Designing a nanobody against TerB

The target is the tellurium resistance protein TerB from Pseudomonas.

Target sequence: MVSETSELLVTLDKLILSLKCTGKTGPAEFFAKKSIELQAGGTADAALQGLSTCIAIAQYGDFTFSEERLLEAVVEAAIRGRN

Starting nanobody, numbered sequentially along the chain: EVQLVESGGGLVQAGGSLRLFCAASGFTFSIPDAAWLRQAPGKRREWVALIYTSGNTDYADSVKDRFTISRDNAKNTVSLQMNSLKPEDTAIYFCARFLRGTRLLWGQGTQVTVSS

Co-folded model of the target and the binder:
């Protein structure tokens, strides 16, 4: 089965990997769930909305500099995907 | 090299139960996040259940309290216990694994048919 792939999914994968490596389990699970929802047709729009408004999660998770930049890229890509 | 194989599907009456299994063949050192998704005829694929590396789980509202996802690390399997089945649960069920640093790995699917 050909999986749906986009810039957003690639960026999410990088963010999730970093969050798991730095021990941020809660945020990693949040984004992992969004990744699955994006790939499931019935929940993709809701996932895009959740991602477009999630920037504050970095305040609560002690994100590294690189994780903050990845999050910004995720949010920007999610906003573009809603149009 | 790594492949996912779903099994356990079949025909069952409404109200019945089935247990699906997803086995990984090939080499794995860690247990990534895993999911079950389903696709009913004429509909888009939807996620059903998720189990994280931590052991935490999530479920779609339509199956909450009826389905249970679990993992057996020794056997390198993920399973889905489906209770109180309804005709609307009829679908091809897919196992997916989210490998570290890689794309999702998908199985080929197993058919579940729930008759009234």
């Amino acid at each position: 089965m050909v999986s749906e792939t986009s810039e957003l999914l690639v960026t999410l994968d990088k963010l999730i990997l970093s969050l798991k490596c730095t021990g941020k389990t809660g945020p990693a699970e949040f984004f992992a769930k969004k990744s699955i929802e994006l790939q499931a047709g019935g929940t993709a729009d809701a996932a895009l909305q959740g991602l477009s408004t999630c920037i504050a999660i970095a305040q609560y998770g002690d994100f590294t500099f690189s994780e903050e930049r990845l999050l910004e890229a995720v949010v920007e890509a999610a906003i573009r995907g809603r149009n | 090299e790594v492949q996912l194989v779903e099994s356990g599907g079949g025909l069952v009456q409404a109200g019945g139960s089935l247990r699906l299994f997803c086995a990984a063949s090939g080499f794995t050192f860690s247990i990534p996040d895993a999911a079950w998704l389903r696709q009913a005829p004429g509909k888009r694929r939807e996620w059903v259940a998720l189990i994280y590396t931590s052991g935490n789980t999530d479920y779609a509202d339509s199956v909450k309290d009826r389905f249970t996802i679990s993992r057996d690390n020794a056997k390198n399997t993920v399973s889905l216990q489906m209770n109180s089945l309804k005709p609307e649960d009829t679908a091809i069920y897919f196992c997916a694994r989210f490998l570290r640093g890689t794309r999702l790995l998908w199985g080929q699917g197993t058919q579940v048919t729930v008759s009234s």

All structures and changes in binding described here are predictions, not measurements.

Round 1. The CDR2 substitution T53A is predicted to be harmful relative to the starting design, which remains the reference. T53 only grazes target K20, and without its hydroxyl and methyl groups the nanobody cannot be placed reliably. So slight a contact does not explain the loss.

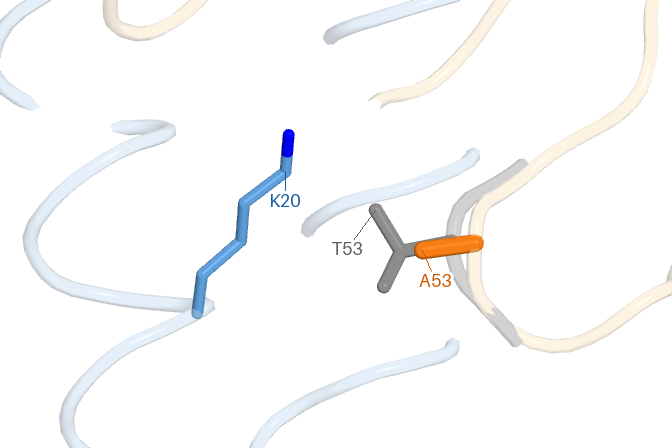
T53A beside target K20, with the old side chain in gray, the new one in orange and the target in blue. Each close-up shows one of several predicted models, with close polar atoms joined by dashes; only those that persist from model to model count as bonds in the text.

Round 2. F98K, in CDR3, is predicted to be harmless, leaving binding about the same. Where phenylalanine brushes target S35, lysine packs against it and forms a salt bridge with target D13. Binder L104 gains a backbone hydrogen bond to target Q39, while binder W47 loses target I36. The gains and costs may cancel, and the substitution is not kept.

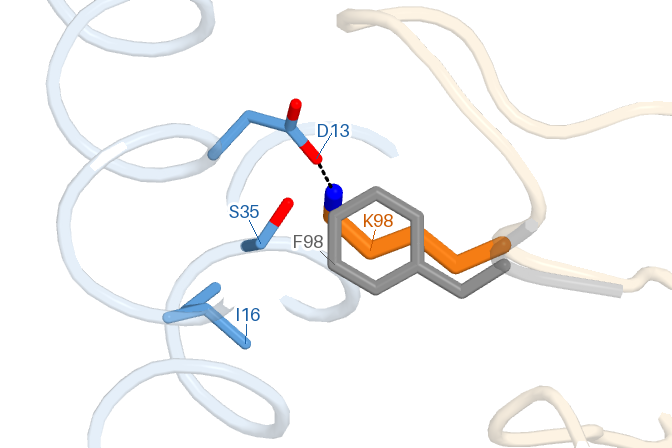
F98K with target D13, I16 and S35.

Round 3. D33R in CDR1, with R100K and L104A in CDR3, is predicted to be very harmful. In the reference, D33 forms a salt bridge with target K20, R100 skims target L17, and L104 rests on target I36 and Q39. The variant has no dependable binding mode. Placing a positive charge near lysine and shortening the leucine are both plausible causes.

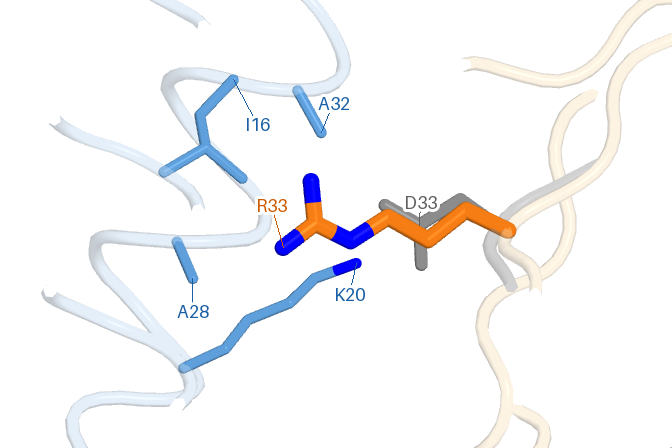
D33R laid onto the reference pose, with target I16, K20, A28 and A32.

Round 4. Combining S54K in CDR2 with F98L and R100W is predicted to be harmful. S54 hydrogen-bonds to target E29, whereas the two CDR3 residues make only glancing contacts. Losing the serine hydroxyl may matter, but the new complex is too uncertain to single out a substitution.

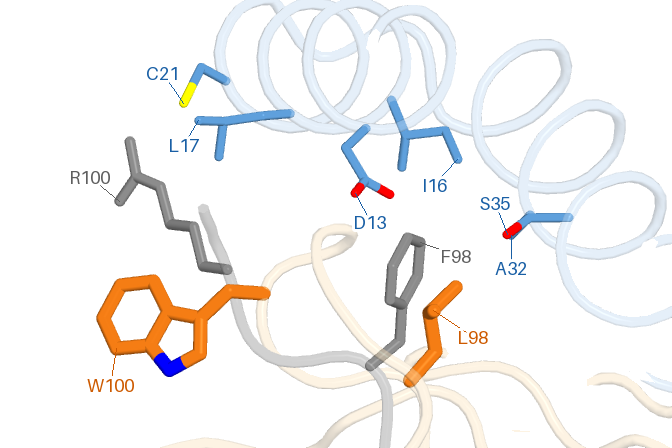
F98L and R100W with target D13, I16, L17, A32 and S35.

Round 5. F29L in CDR1, with F98K and G101R in CDR3, is predicted to be very harmful. Binder F29 has no lasting contact, G101 lies lightly against target D13 and L17, and no reliable complex emerges. Since F98K is tolerated alone, suspicion falls on the other substitutions or on the combination.

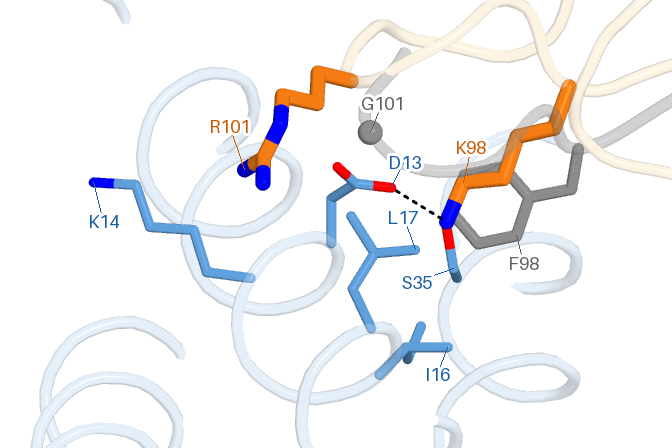
F98K and G101R with target D13, K14, I16, L17 and S35.

Round 6. On its own, the CDR1 substitution P32Y is predicted to be very harmful. P32 makes no persistent contact and the variant's placement is uncertain, so contacts offer no explanation. Proline restricts the backbone and may help shape this loop.

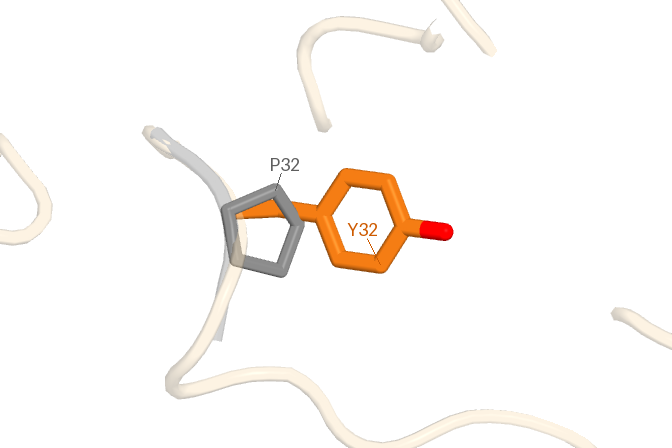
P32Y, with no target residue near enough to be drawn.

Round 7. Together, D33Y, F98A and the CDR3 substitution R103L are predicted to be helpful. Position 33 trades its salt bridge with target K20 for packing against target A32 and I36 and a hydrogen bond to S35, a mix that suits tyrosine's ring and hydroxyl. A98 makes no regular contact, L103 just reaches target D13, and binder N56 loses its packing on target E29. The credit cannot be divided, and all three substitutions enter the new reference.

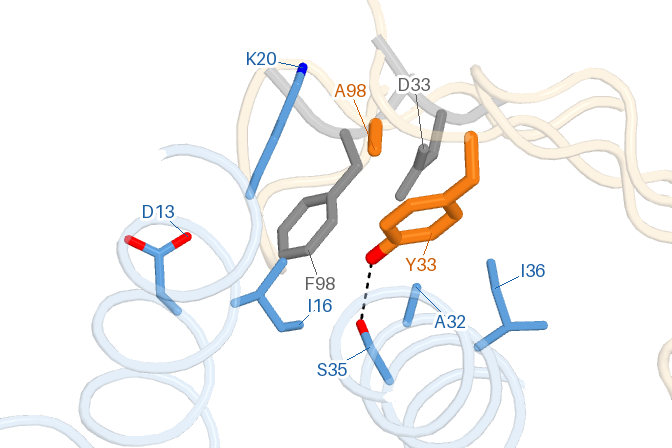
D33Y and F98A with target K20, A32, S35 and I36.

Round 8. The CDR3 set G101N, L103D and L104S is predicted to be very harmful. The reference now has a backbone hydrogen bond from G101 to target D13, which replacing glycine could disturb. D103 would also put an acid near that same aspartate, and S104 gives up the leucine covering target I36 and Q39. With no trustworthy model of the complex, these remain possibilities.

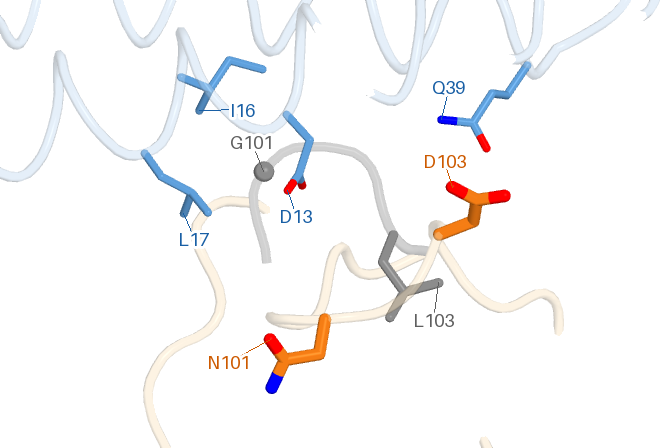
G101N and L103D laid onto the reference pose, with target D13, I16, L17 and Q39.

Round 9. A98L alone is predicted to be very harmful. The alanine has no stable contact to lose, yet leucine leaves the nanobody without a convincing placement. One reading is that this reference has no room for a larger side chain here.

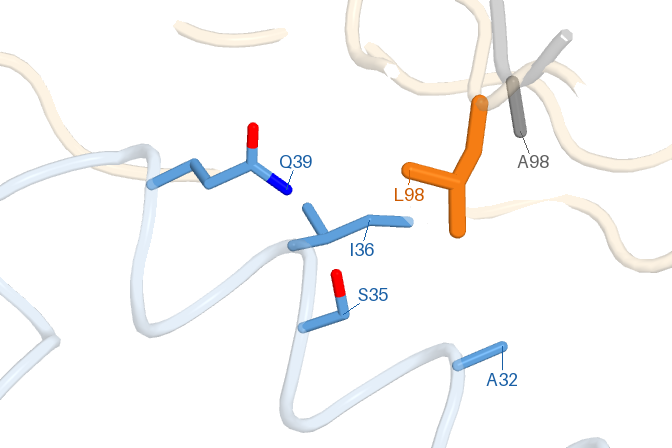
A98L with target A32, S35, I36 and Q39.

Round 10. Y33E, with Y52F in CDR2 and T102G in CDR3, is predicted to be helpful. E33 restores the salt bridge to target K20 while still packing on target A32, perhaps because glutamate reaches farther than the original aspartate. The ring at 52 moves from target E29 and A32 to E29 and K33. G102 gives up threonine's packing and its hydrogen bond to target L9, but its backbone bonds to target S35 as well as D13 and Q39. Elsewhere, binder D58 gains a salt bridge with target K33, binder R100 swaps its salt bridge with target D13 for a backbone bond to K20, and some packing on target I36 is lost. The three substitutions, their separate effects unknown, carry forward as the reference.

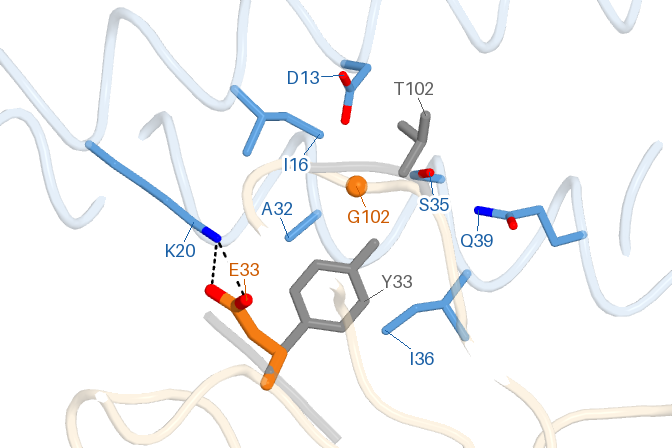
T102G and Y33E with target D13, K20, A32, S35 and Q39.

Round 11. G102H is predicted to be harmful. Histidine leans on target L9 and D13, but the backbone hydrogen bonds to target D13, S35 and Q39 disappear, as do binder E33's contacts with target K20 and A32. Added packing elsewhere does not compensate. A small residue probably lets the loop backbone approach the target helices more closely.

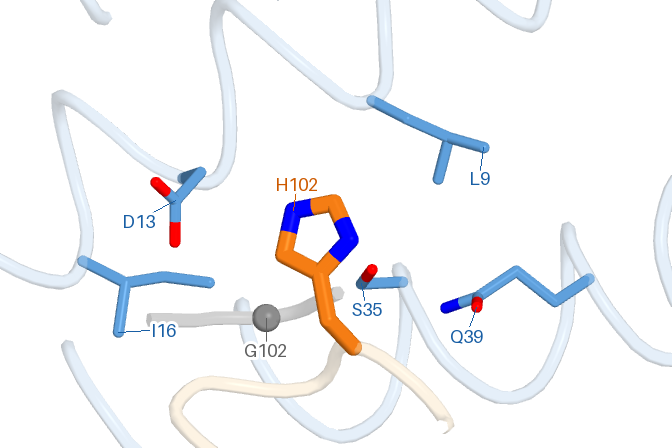
G102H with target L9, D13, I16, S35 and Q39.

Round 12. The combination of S54K, R100Y and L103F is predicted to be harmful. K54 loses serine's hydrogen bond to target E29 and, despite its complementary charge, merely brushes target T25. Y100 loses the backbone bond to target K20. F103 adds packing on target V10 but drops the backbone bond to D13. The extra surface apparently fails to repay the lost hydrogen bonds.

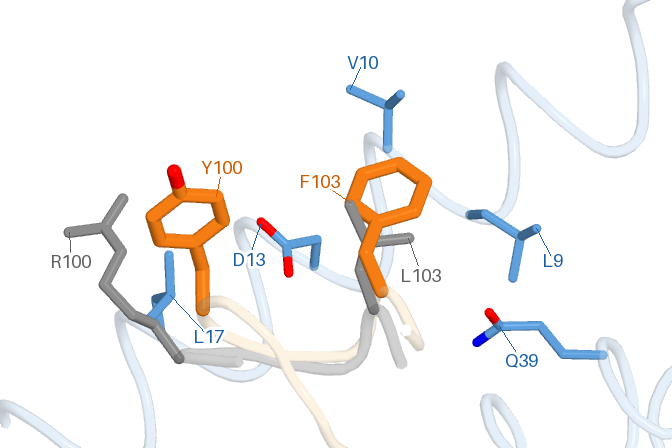
L103F and R100Y with target L9, V10, D13, L17 and Q39.

Round 13. S54P, G102F and L103S are jointly predicted to be very harmful. They remove the hydroxyl that bonds to target E29, put a ring at the closely held glycine, and shrink the side chain lying on target L9 and D13. No credible binding mode remains. This agrees with bulk being unwelcome at 102, without isolating that cause.

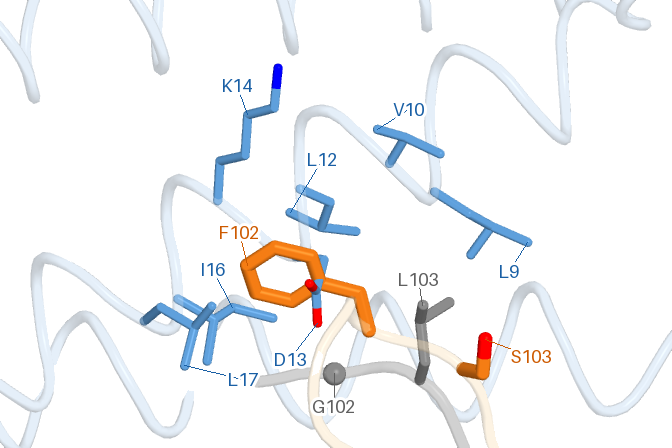
G102F and L103S laid onto the reference pose, with target L9, V10, L12, D13 and I16.

Round 14. Making R100L, L103F and L104Y at once is predicted to be harmful. Y104 keeps leucine's contacts with target I36 and Q39, but L100 loses the backbone bond to target K20, and F103 shifts off target D13 to lie on S6 and L9. Binder G102 also loses its bonds to target D13 and S35. The loop seems to be displaced, outweighing gains such as a hydrogen bond from binder T53 to target K20.

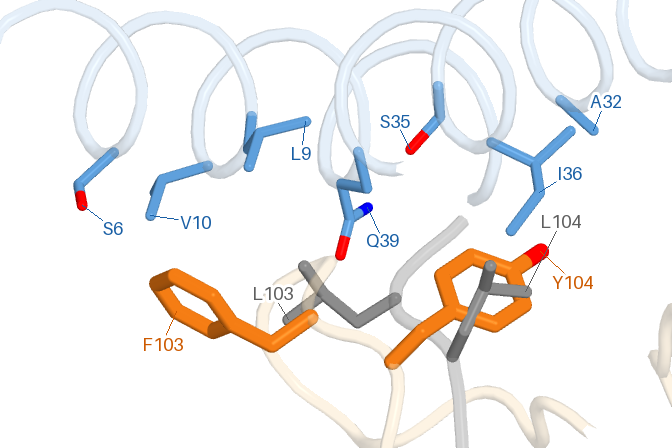
L103F and L104Y with target S6, L9, S35, I36 and Q39.

Round 15. The single substitution F52Q is predicted to be very harmful. Phenylalanine lies against target E29 and K33, and with glutamine the complex is no longer well defined. The carbon stretches of those charged side chains probably favor a flat ring, which tyrosine also supplies, over a flexible amide.

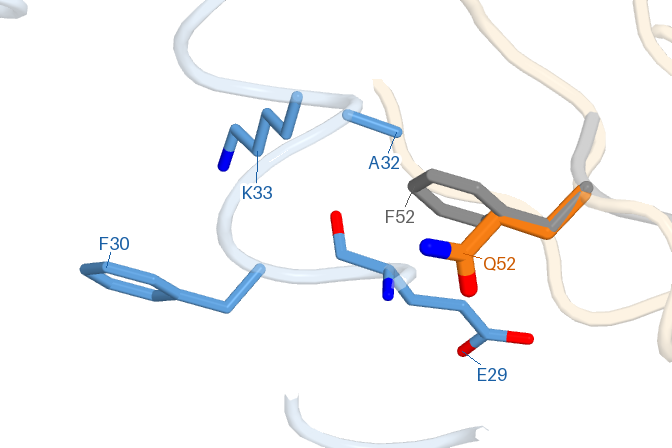
F52Q laid onto the reference pose, with target E29, F30, A32 and K33.

Round 16. A98L, tried on the current reference, is predicted to be very helpful and is kept. Leucine packs against target A32 and S35, where alanine has no lasting contact. Binder T53 gains a hydrogen bond to target K20, and binder R100 exchanges its backbone bond to K20 for packing and a salt bridge with target D13. Framework contacts with target A40 and T43 are lost. The reversal from round 9 points to the intervening changes at 33, 52 and 102. Binder Y33 and T102 both contact target S35 in that earlier reference, so either may crowd the leucine.

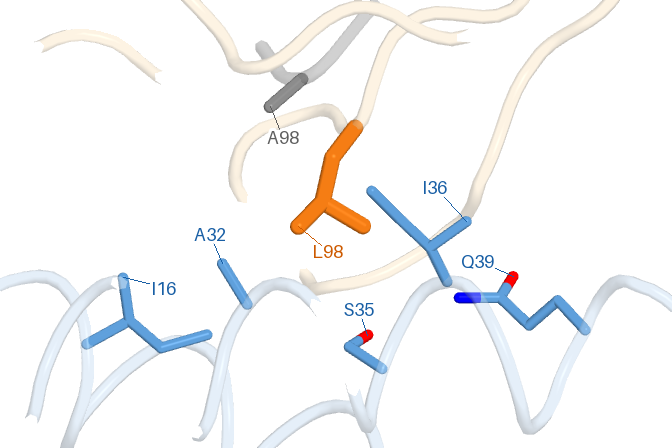
A98L with target I16, A32, S35, I36 and Q39.

The best design carries D33E, Y52F, F98L, T102G and R103L, and is predicted to bind far better than the start, with a confidently modelled interface.

Final sequence: EVQLVESGGGLVQAGGSLRLFCAASGFTFSIPEAAWLRQAPGKRREWVALIFTSGNTDYADSVKDRFTISRDNAKNTVSLQMNSLKPEDTAIYFCARLLRGGLLLWGQGTQVTVSS

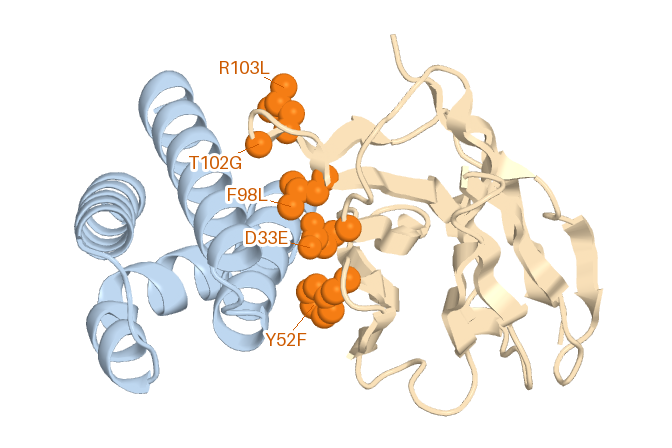
The whole final complex, with the target in pale blue, the binder in pale orange and the side chains that differ from the start as orange spheres.

Against this largely helical face of TerB, the predictions favor nonpolar packing combined with matched charges. The packing comes from an aromatic ring at binder 52 against target E29, A32 and K33, from binder L98 against target A32 and S35, and from binder L50 and L104 against target I36. The charge pairs join binder E33, D58 and R100 to target K20, K33 and D13, respectively. Small polar side chains at binder 53, 54 and 56 hydrogen-bond to target K20 and E29, while glycines at 101 and 102 offer their backbones to target D13 and Q39. Framework residues 44 to 47 also contact the target, though no substitution tests them.

The predictions disfavor alanine at binder 53, glutamine at 52, tyrosine in place of P32 and bulky rings at 102. Less certainly, since the evidence comes from combinations, they disfavor a positive charge at 33, replacing S54, R100 or G101, and shortening L104. They favor leucine at 98 only with suitable neighbors, so a rejected substitution can deserve another try once its surroundings change.